The target is an MmcQ/YjbR family DNA-binding protein from a Chloroflexota bacterium, and the sequence used may be a single domain of it. Its site is a mostly helical surface, with adjoining loops, that mixes nonpolar and charged side chains. The binder is a 115-residue nanobody, numbered sequentially rather than by an antibody scheme. All structures and binding outcomes here are computed predictions, not measurements.

Target sequence: MTDRSNGHGPSDLAAAVELAVAGLDDVERREAESAVEFARAGRVFAVVEGQSASYRLTPAVARAALGTPDTTPSQRGSDWVTFRPLTLDRFALDRAIAWLESAWRKAAT

Starting nanobody: QVQLQESGGGLVQPGGSLRLSCAASGSTISKYILGWYRQPPGKQREWVATINPDGLSIYADSVKGRFAISRDNAKNTVYLQMNDLKPEDTAVYYCNAYRLGERSWGQGTQVTVSS

Backbone model:
């Protein structure tokens, strides 16, 4: 009832990431059994899986992101940050959208 | 830079309805993520609803099933239909447009729900 992300259907976080992707050019979406990957020019920059989203960020942005709530380092690599908010409040929504854009920009190079 | 202006606020009884409009100028909104936020008296601004260019929308729990966000790109306008209004919906309502790190806010419109 308070868990808005149950891992078997679209989560509020997944919906926010999908919502933000529509404003970005040249994104390739790849759906797998447990995850949705977003890539630019073949470079995966974000992954939504269950109740979390992972972003490939510059080292500076990744360090700043890891200083905020609900973030952890990712096994995908040192430039990746995983975000798993308990609720999608104003600040979680803003971070989810901003990090998606930041990851997309990084994927250009 | 997009400029935003809200309208349609007012005084309404509990259970009533209002439709807010937010007219955009300076840029077309077709590629913008658009949202509504509100600031209740004495509280911080809180998120209400967001809609993307494809029409996908998400809502804060407190308004799900009662509020509907929509966009009309031809009129360069975003709307918030508010139904079954409650006293706790009393706030200044702001629209917001976001694209590629650029965020613009309207000036706000007052909604007061009181018997």
């Amino acid at each position: 009832m308070t868990d808005r992300s149950n891992g078997h259907g679209p989560s509020d976080l997944a919906a926010a990431v999908e919502l933000a992707v529509a404003g970005l050019d040249d994104v390739e979406r790849r759906e797998a059994e447990s995850a949705v990957e977003f890539a630019r020019a073949g470079r995966v920059f974000a992954v939504v899986e269950g109740q979390s989203a992972s972003y490939r960020l510059t080292p500076a942005v990744a360090r700043a992101a890891l200083g905020t709530p609900d973030t952890t380092p990712s096994q995908r690599g040192s430039d990746w940050v995983t975000f798993r908010p308990l609720t999608l409040d104003r600040f979680a929504l803003d971070r989810a959208i901003a990090w998606l854009e930041s990851a997309w920009r990084k994927a250009a190079t | 830079q997009v400029q935003l202006q809200e309208s349609g606020g007012g005084l309404v009884q509990p259970g009533g309805s209002l439709r807010l409009s937010c007219a955009a100028s300076g840029s077309t909104i077709s590629k913008y993520i658009l949202g509504w936020y509100r600031q209740p008296p004495g509280k911080q601004r809180e998120w209400v609803a967001t809609i993307n260019p494809d029409g996908l929308s998400i809502y804060a729990d407190s308004v799900k099933g009662r509020f509907a966000i929509s966009r009309d790109n031809a009129k360069n306008t975003v709307y918030l239909q508010m139904n079954d209004l409650k006293p706790e919906d009393t706030a200044v309502y702001y629209c917001n447009a976001y694209r590629l790190g650029e965020r613009s806010w309207g000036q706000g419109t007052q909604v007061t729900v009181s018997s």

In the starting model, the binder's CDR1 and CDR2 cover the target stretch from Ala15 to Ala22, while CDR3 meets the target's Asp94, Ile97 and Glu101. The binder's framework also takes part, with Trp47 against the target's Leu88, Arg90 and Leu93. Each round changes the binder and compares the result with the parent, the best design up to that point.

Round 1, Ile33Val+Ile58Trp, ranks far worse than the parent. In the parent, Ile33 of CDR1 touches the target's Leu19 and Ala20, and Ile58 of CDR2 covers Ala15, Ala16 and Leu19. The variant cannot be placed reliably. Valine may leave a gap or tryptophan may crowd the helix, but the two effects cannot be separated.

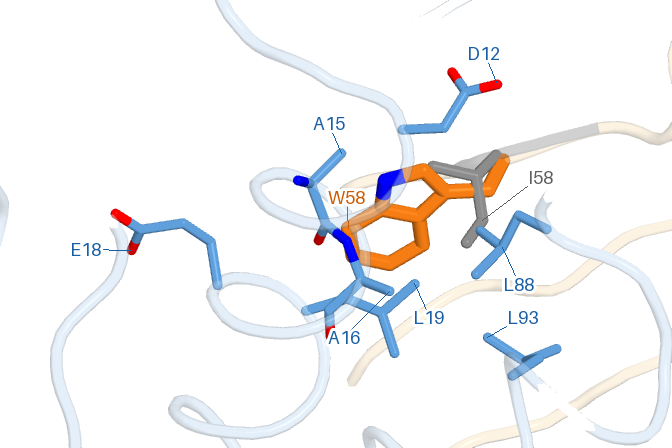
Ile58Trp, overlaid on the parent's pose near target Ala15, Ala16 and Leu19, with the old side chain gray, the new one orange and target residues blue. These views use one predicted model apiece and draw its polar contacts as dashes; the text counts only contacts that most of the models share.

In round 2, Tyr98Pro is predicted to impair binding severely. The parent's Tyr98, in CDR3, rests on the target's Ile97 and hydrogen-bonds to Glu101, whereas the variant has no dependable binding mode. Proline lacks both the reach and the hydroxyl, and it may also distort the base of the loop.

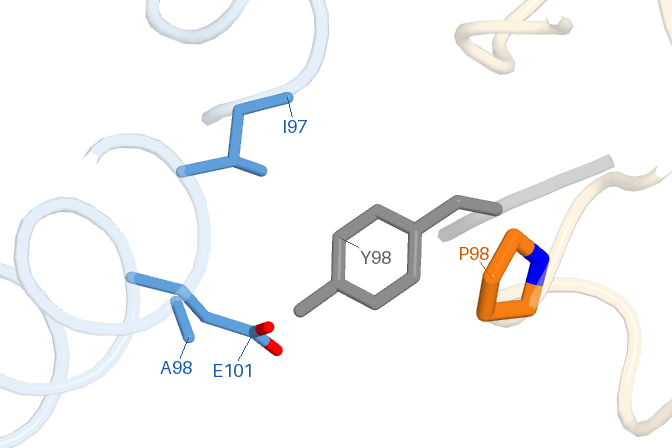
Tyr98Pro, overlaid on the parent's pose near target Ile97 and Glu101.

For Leu56Ile+Ile58Pro in round 3, the predicted effect is strongly negative. These CDR2 residues both touch the target's Leu19 in the parent, with Leu56 also reaching Glu18 and Ile58 reaching Ala15 and Ala16. No trustworthy complex emerges. Proline could disrupt the binder's strand, although the altered branching at 56 may also contribute.

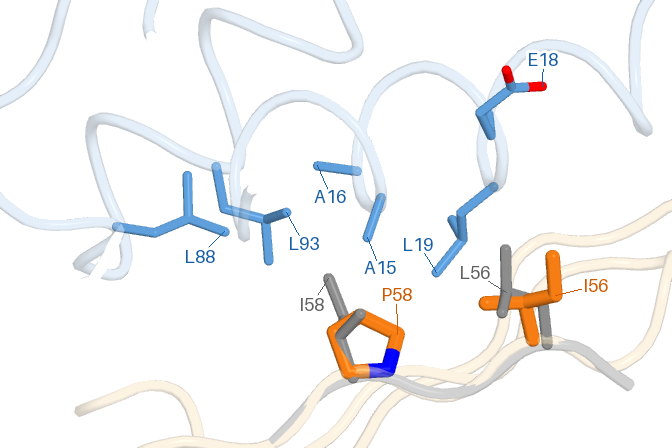
Leu56Ile+Ile58Pro, overlaid on the parent's pose near target Ala15, Ala16, Glu18 and Leu19.

Round 4 brings Leu56Met+Arg103Ser, which is expected to hurt badly. Before the change, Leu56 lies against the target's Glu18 and Leu19, and Arg103 of CDR3 forms a salt bridge with Asp94. Afterwards the placement is uncertain. Methionine stays nonpolar while serine cannot supply the charge, making the salt bridge the likelier loss.

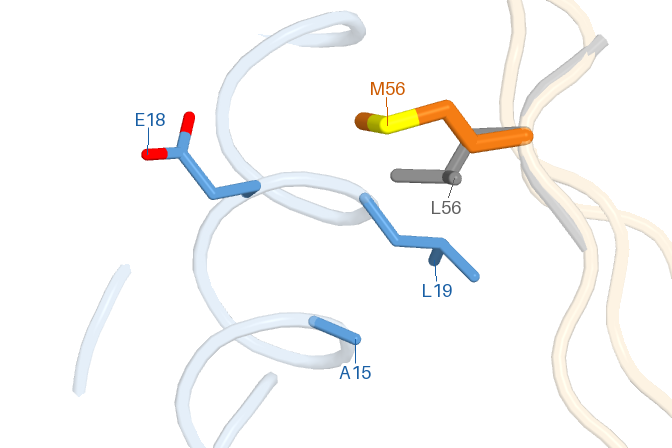
Leu56Met, overlaid on the parent's pose near target Ala15, Glu18 and Leu19.

Thr50Val, in round 5, is predicted to improve binding and is carried forward. This CDR2 position touches the target's Leu19 both before and after, and the binder's Trp47 gains a hydrogen bond to the backbone of the target's Leu88. Valine keeps threonine's shape but has a methyl in place of the hydroxyl, which plausibly suits a leucine neighbor.

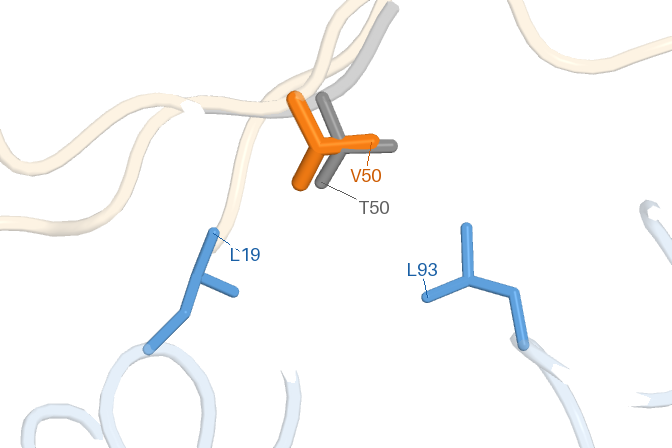
Thr50Val near target Leu19 and Leu93.

Round 6, Ile33Leu+Leu56Met, ranks better and becomes the parent. Leu33 keeps the target's Leu19 and Ala20 and adds Ile97, while Met56 keeps Glu18 and Leu19 and adds Ala15. Both side chains appear to extend the nonpolar coverage, so neither can take sole credit. The tolerance of Met56 here points further to Arg103Ser as the problem in round 4.

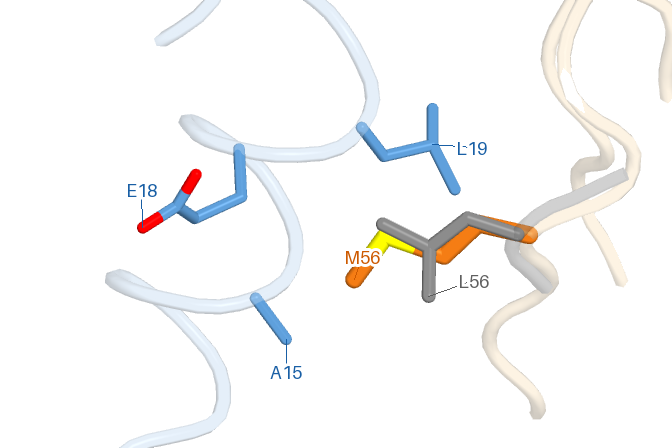
Leu56Met near target Ala15, Glu18 and Leu19.

In round 7, Leu33Ala is expected to hurt considerably. The parent's leucine spans the target's Leu19, Ala20 and Ile97, and with alanine the binder finds no reliable position. A lone methyl is probably too small to fill the space between these two target helices.

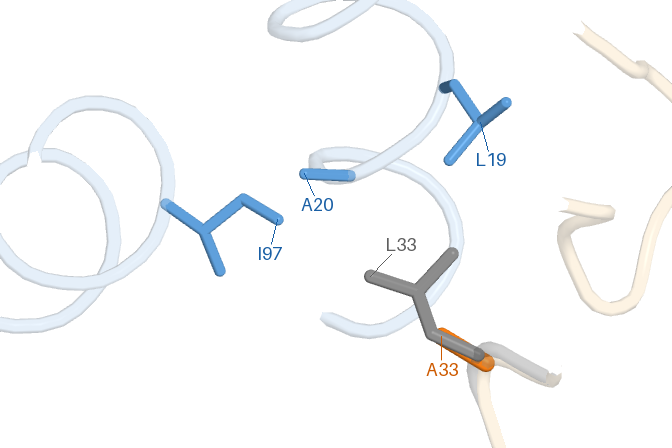
Leu33Ala, overlaid on the parent's pose near target Leu19, Ala20 and Ile97.

Lys31Asp+Leu33Trp ranks far worse in round 8. Lys31 of CDR1 has no persistent partner in the parent, whereas Leu33 sits against the target's Leu19, Ala20 and Ile97. The variant's contacts cannot be assigned. Tryptophan may overfill that space, and aspartate may be unwelcome near an acidic target surface.

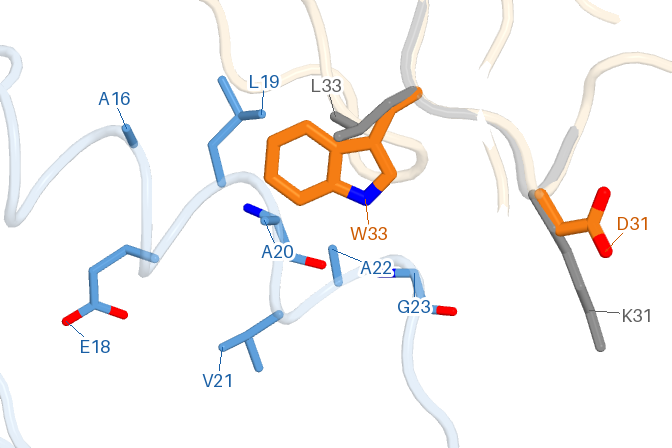
Lys31Asp+Leu33Trp, overlaid on the parent's pose near target Glu18 to Gly23.

Round 9, Ile58Leu+Tyr98Met, leaves predicted binding about the same, and the parent stays. Leu58 keeps the target's Ala16 but gives up Ala15 and Leu19, and the binder's Met56 loses its contacts too. Met98 retains the target's Ile97 without the hydrogen bond to Glu101, while the binder's Leu100 gains a backbone hydrogen bond to the target's Arg105. Gains and losses may offset each other, but the tyrosine hydroxyl seems dispensable in this setting.

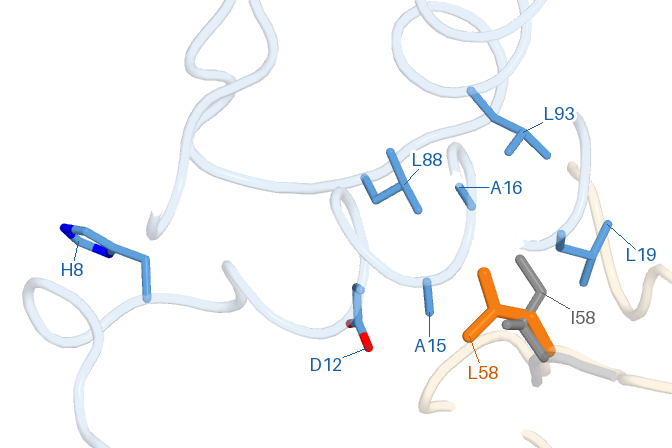
Ile58Leu near target Ala15, Ala16 and Leu19.

The predicted effect of Asn52Leu+Gly101Gln in round 10 is sharply negative. Asn52 of CDR2 hydrogen-bonds to the backbone of the target's Leu19 and touches Leu19 and Ala22. The binder's Gly101, in CDR3, makes a backbone hydrogen bond to the target's Glu101. No credible arrangement is found for the variant. Leucine cannot replace the amide's bond, and glutamine may restrict a turn that glycine allows.

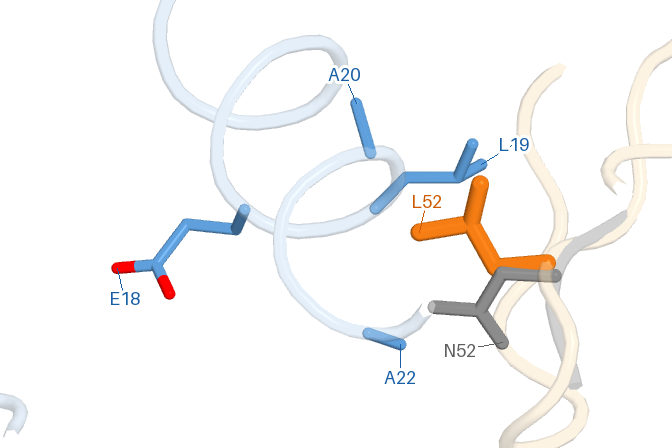
Asn52Leu, overlaid on the parent's pose near target Leu19 and Ala22.

In round 11, Val50Phe is predicted to impair binding greatly. Phenylalanine keeps the contact with the target's Leu19 and adds Leu93, but the binder's Trp47 loses its hydrogen bond to the target's Leu88. The ring may be too bulky for this spot, so the extra contact does not imply a better fit.

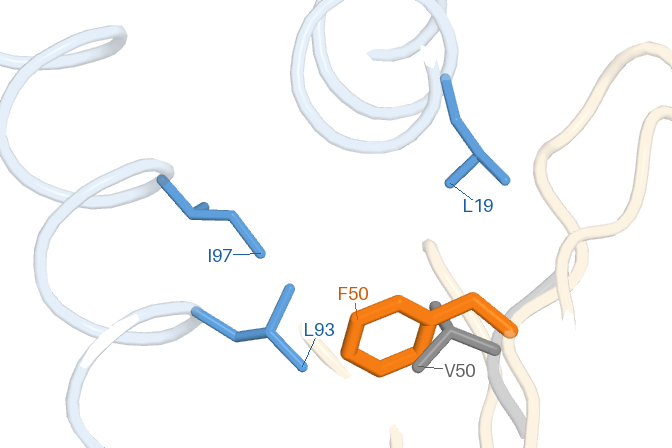
Val50Phe near target Leu19, Leu93 and Ile97.

Round 12, Lys31Asn+Pro53Trp, ranks much worse. In the parent, Lys31 has no steady partner and Pro53 of CDR2 only grazes the target's Ala22, so lost contacts explain little. The variant's orientation is unresolved, perhaps because a large ring replaces a loop-shaping proline or because a positive charge is removed.

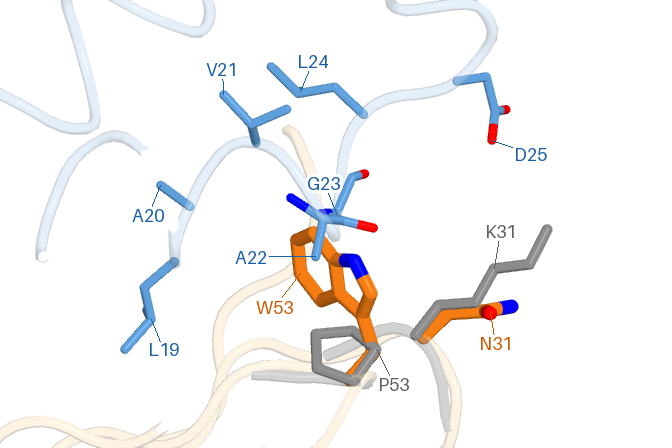
Lys31Asn+Pro53Trp, overlaid on the parent's pose near target Ala22 to Asp25.

Lys31Arg, in round 13, is expected to help and is kept. Where lysine has no lasting contact, arginine forms a salt bridge with the target's loop residue Asp25. The charge is unchanged, so the benefit probably comes from the longer reach and from a guanidinium group that pairs well with a carboxylate.

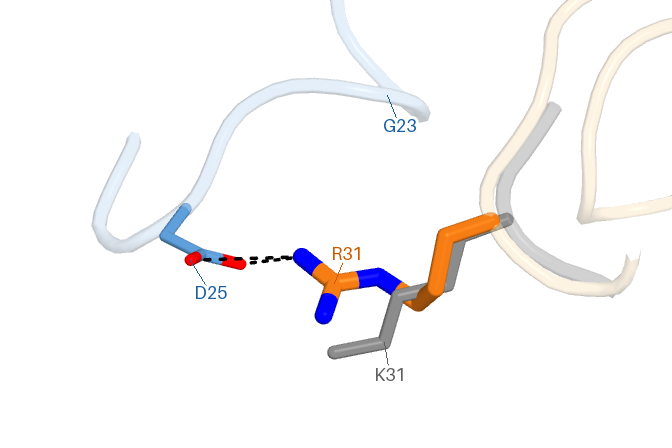
Lys31Arg near target Gly23 and Asp25.

For Leu100Asp in round 14, the predicted effect is large and negative. The parent's Leu100, in CDR3, leans against the target's Glu101. Aspartate instead puts a negative charge beside that glutamate, and the binder shifts on the target. Repulsion, together with the loss of nonpolar contact, is the likely cause.

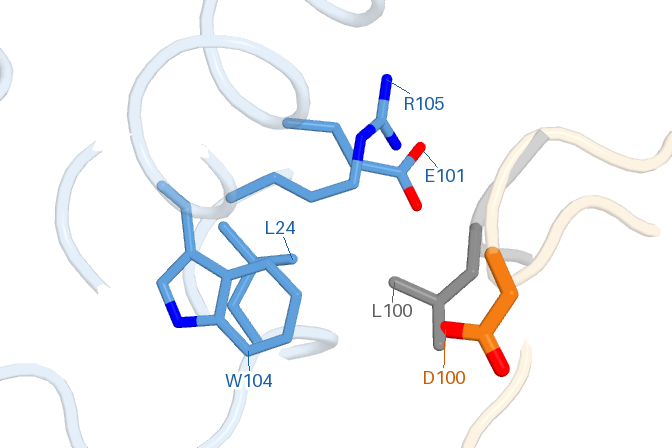
Leu100Asp near target Glu101, Trp104 and Arg105.

Round 15, Asn52Ile+Arg99Lys, is expected to hurt substantially. In the parent, Asn52 hydrogen-bonds to the target backbone at Leu19, and Arg99 of CDR3 does so at Gly23. The variant yields no convincing complex. Isoleucine cannot make the first bond and lysine may miss the second. As in round 10, the companion change leaves the role of Asn52 unproven.

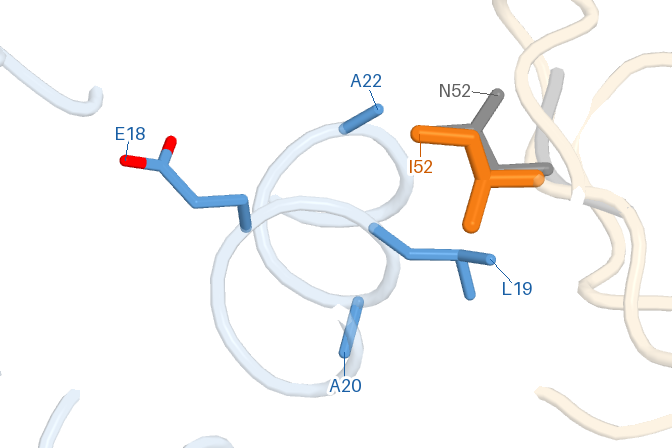
Asn52Ile, overlaid on the parent's pose near target Leu19 and Ala22.

In round 16, Val50Thr+Ser57Thr ranks about level with the parent and is not kept. Position 50 still touches the target's Leu19, and position 57 in CDR2 still only brushes it. The binder's Trp47 trades its hydrogen bond to the target's Leu88 for simple contact and loses Asp89, while Asn52 loses the target's Ala22. Valine's advantage may therefore depend on context, and the lost Trp47 bond alone is unlikely to explain round 11.

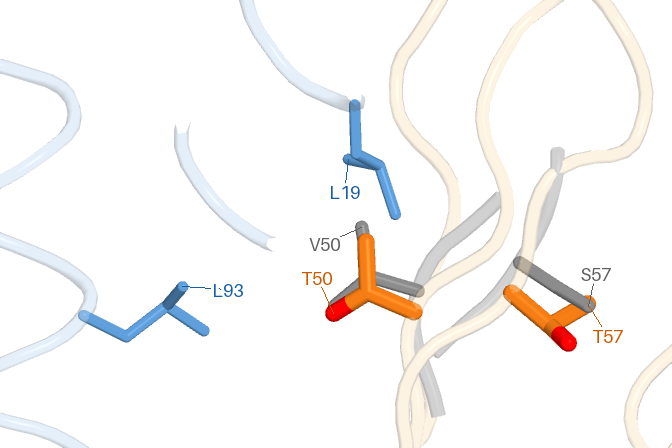
Val50Thr+Ser57Thr near target Leu19 and Leu93.

Leu33Glu, in round 17, is predicted to impair binding markedly. Leu33 lies on the target's Leu19 and Ala20 in this parent, and the variant has no well-defined position. Burying a carboxylate against these nonpolar residues would probably cost hydration without offering a charged partner.

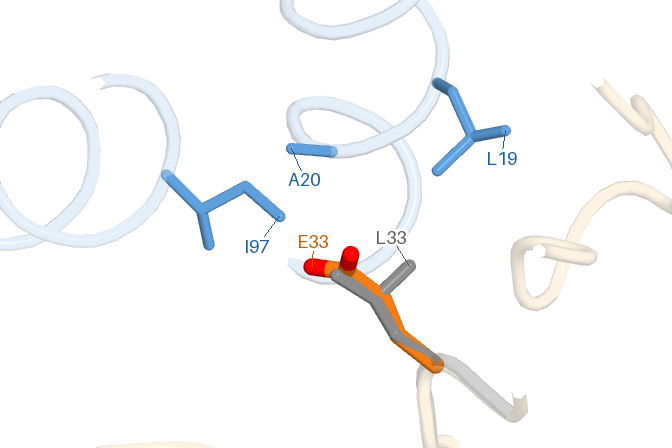
Leu33Glu, overlaid on the parent's pose near target Leu19, Ala20 and Ile97.

The best design overall comes from round 13 and carries Lys31Arg+Ile33Leu+Thr50Val+Leu56Met. It ranks far better than the starting nanobody, and its interface is predicted with confidence.

Final nanobody: QVQLQESGGGLVQPGGSLRLSCAASGSTISRYLLGWYRQPPGKQREWVAVINPDGMSIYADSVKGRFAISRDNAKNTVYLQMNDLKPEDTAVYYCNAYRLGERSWGQGTQVTVSS

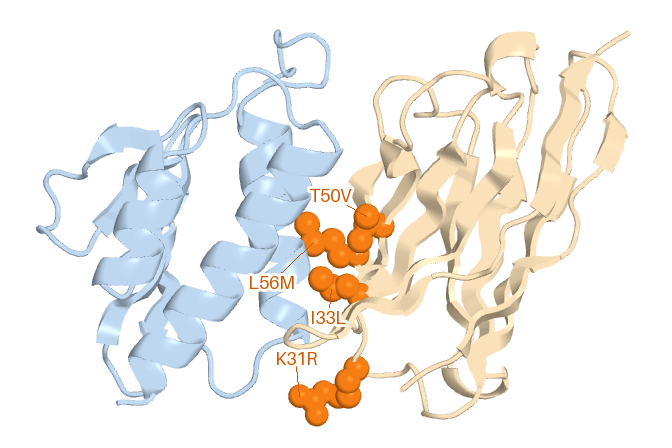
The whole final complex, with the target pale blue, the binder pale orange and side chains that differ from the start as orange spheres.

The predictions favor a binder that surrounds the target's Leu19 and neighboring alanines with moderately sized nonpolar side chains: leucine at 33, valine at 50 (with threonine tolerated), methionine at 56 and isoleucine at 58. Binder position 98 appears to need a substantial side chain against the target's Ile97, either tyrosine or possibly methionine.

Around this core, the favored design pairs the binder's Arg31 with the target's Asp25 and Arg103 with Asp94, while Asn52 and Arg99 hydrogen-bond to the target backbone. Support for these last three comes only from combined changes. The framework contacts, including Trp47 against the target's Leu88, Arg90 and Leu93 and the Lys64 salt bridge to Asp12, persist but are never changed directly.

The predictions disfavor alanine or glutamate at 33, phenylalanine at 50, proline at 98, and aspartate at 100 beside the target's Glu101. Tryptophan at 33, 53 or 58 and proline at 58 also appear only in poorly ranked designs, though always alongside another change.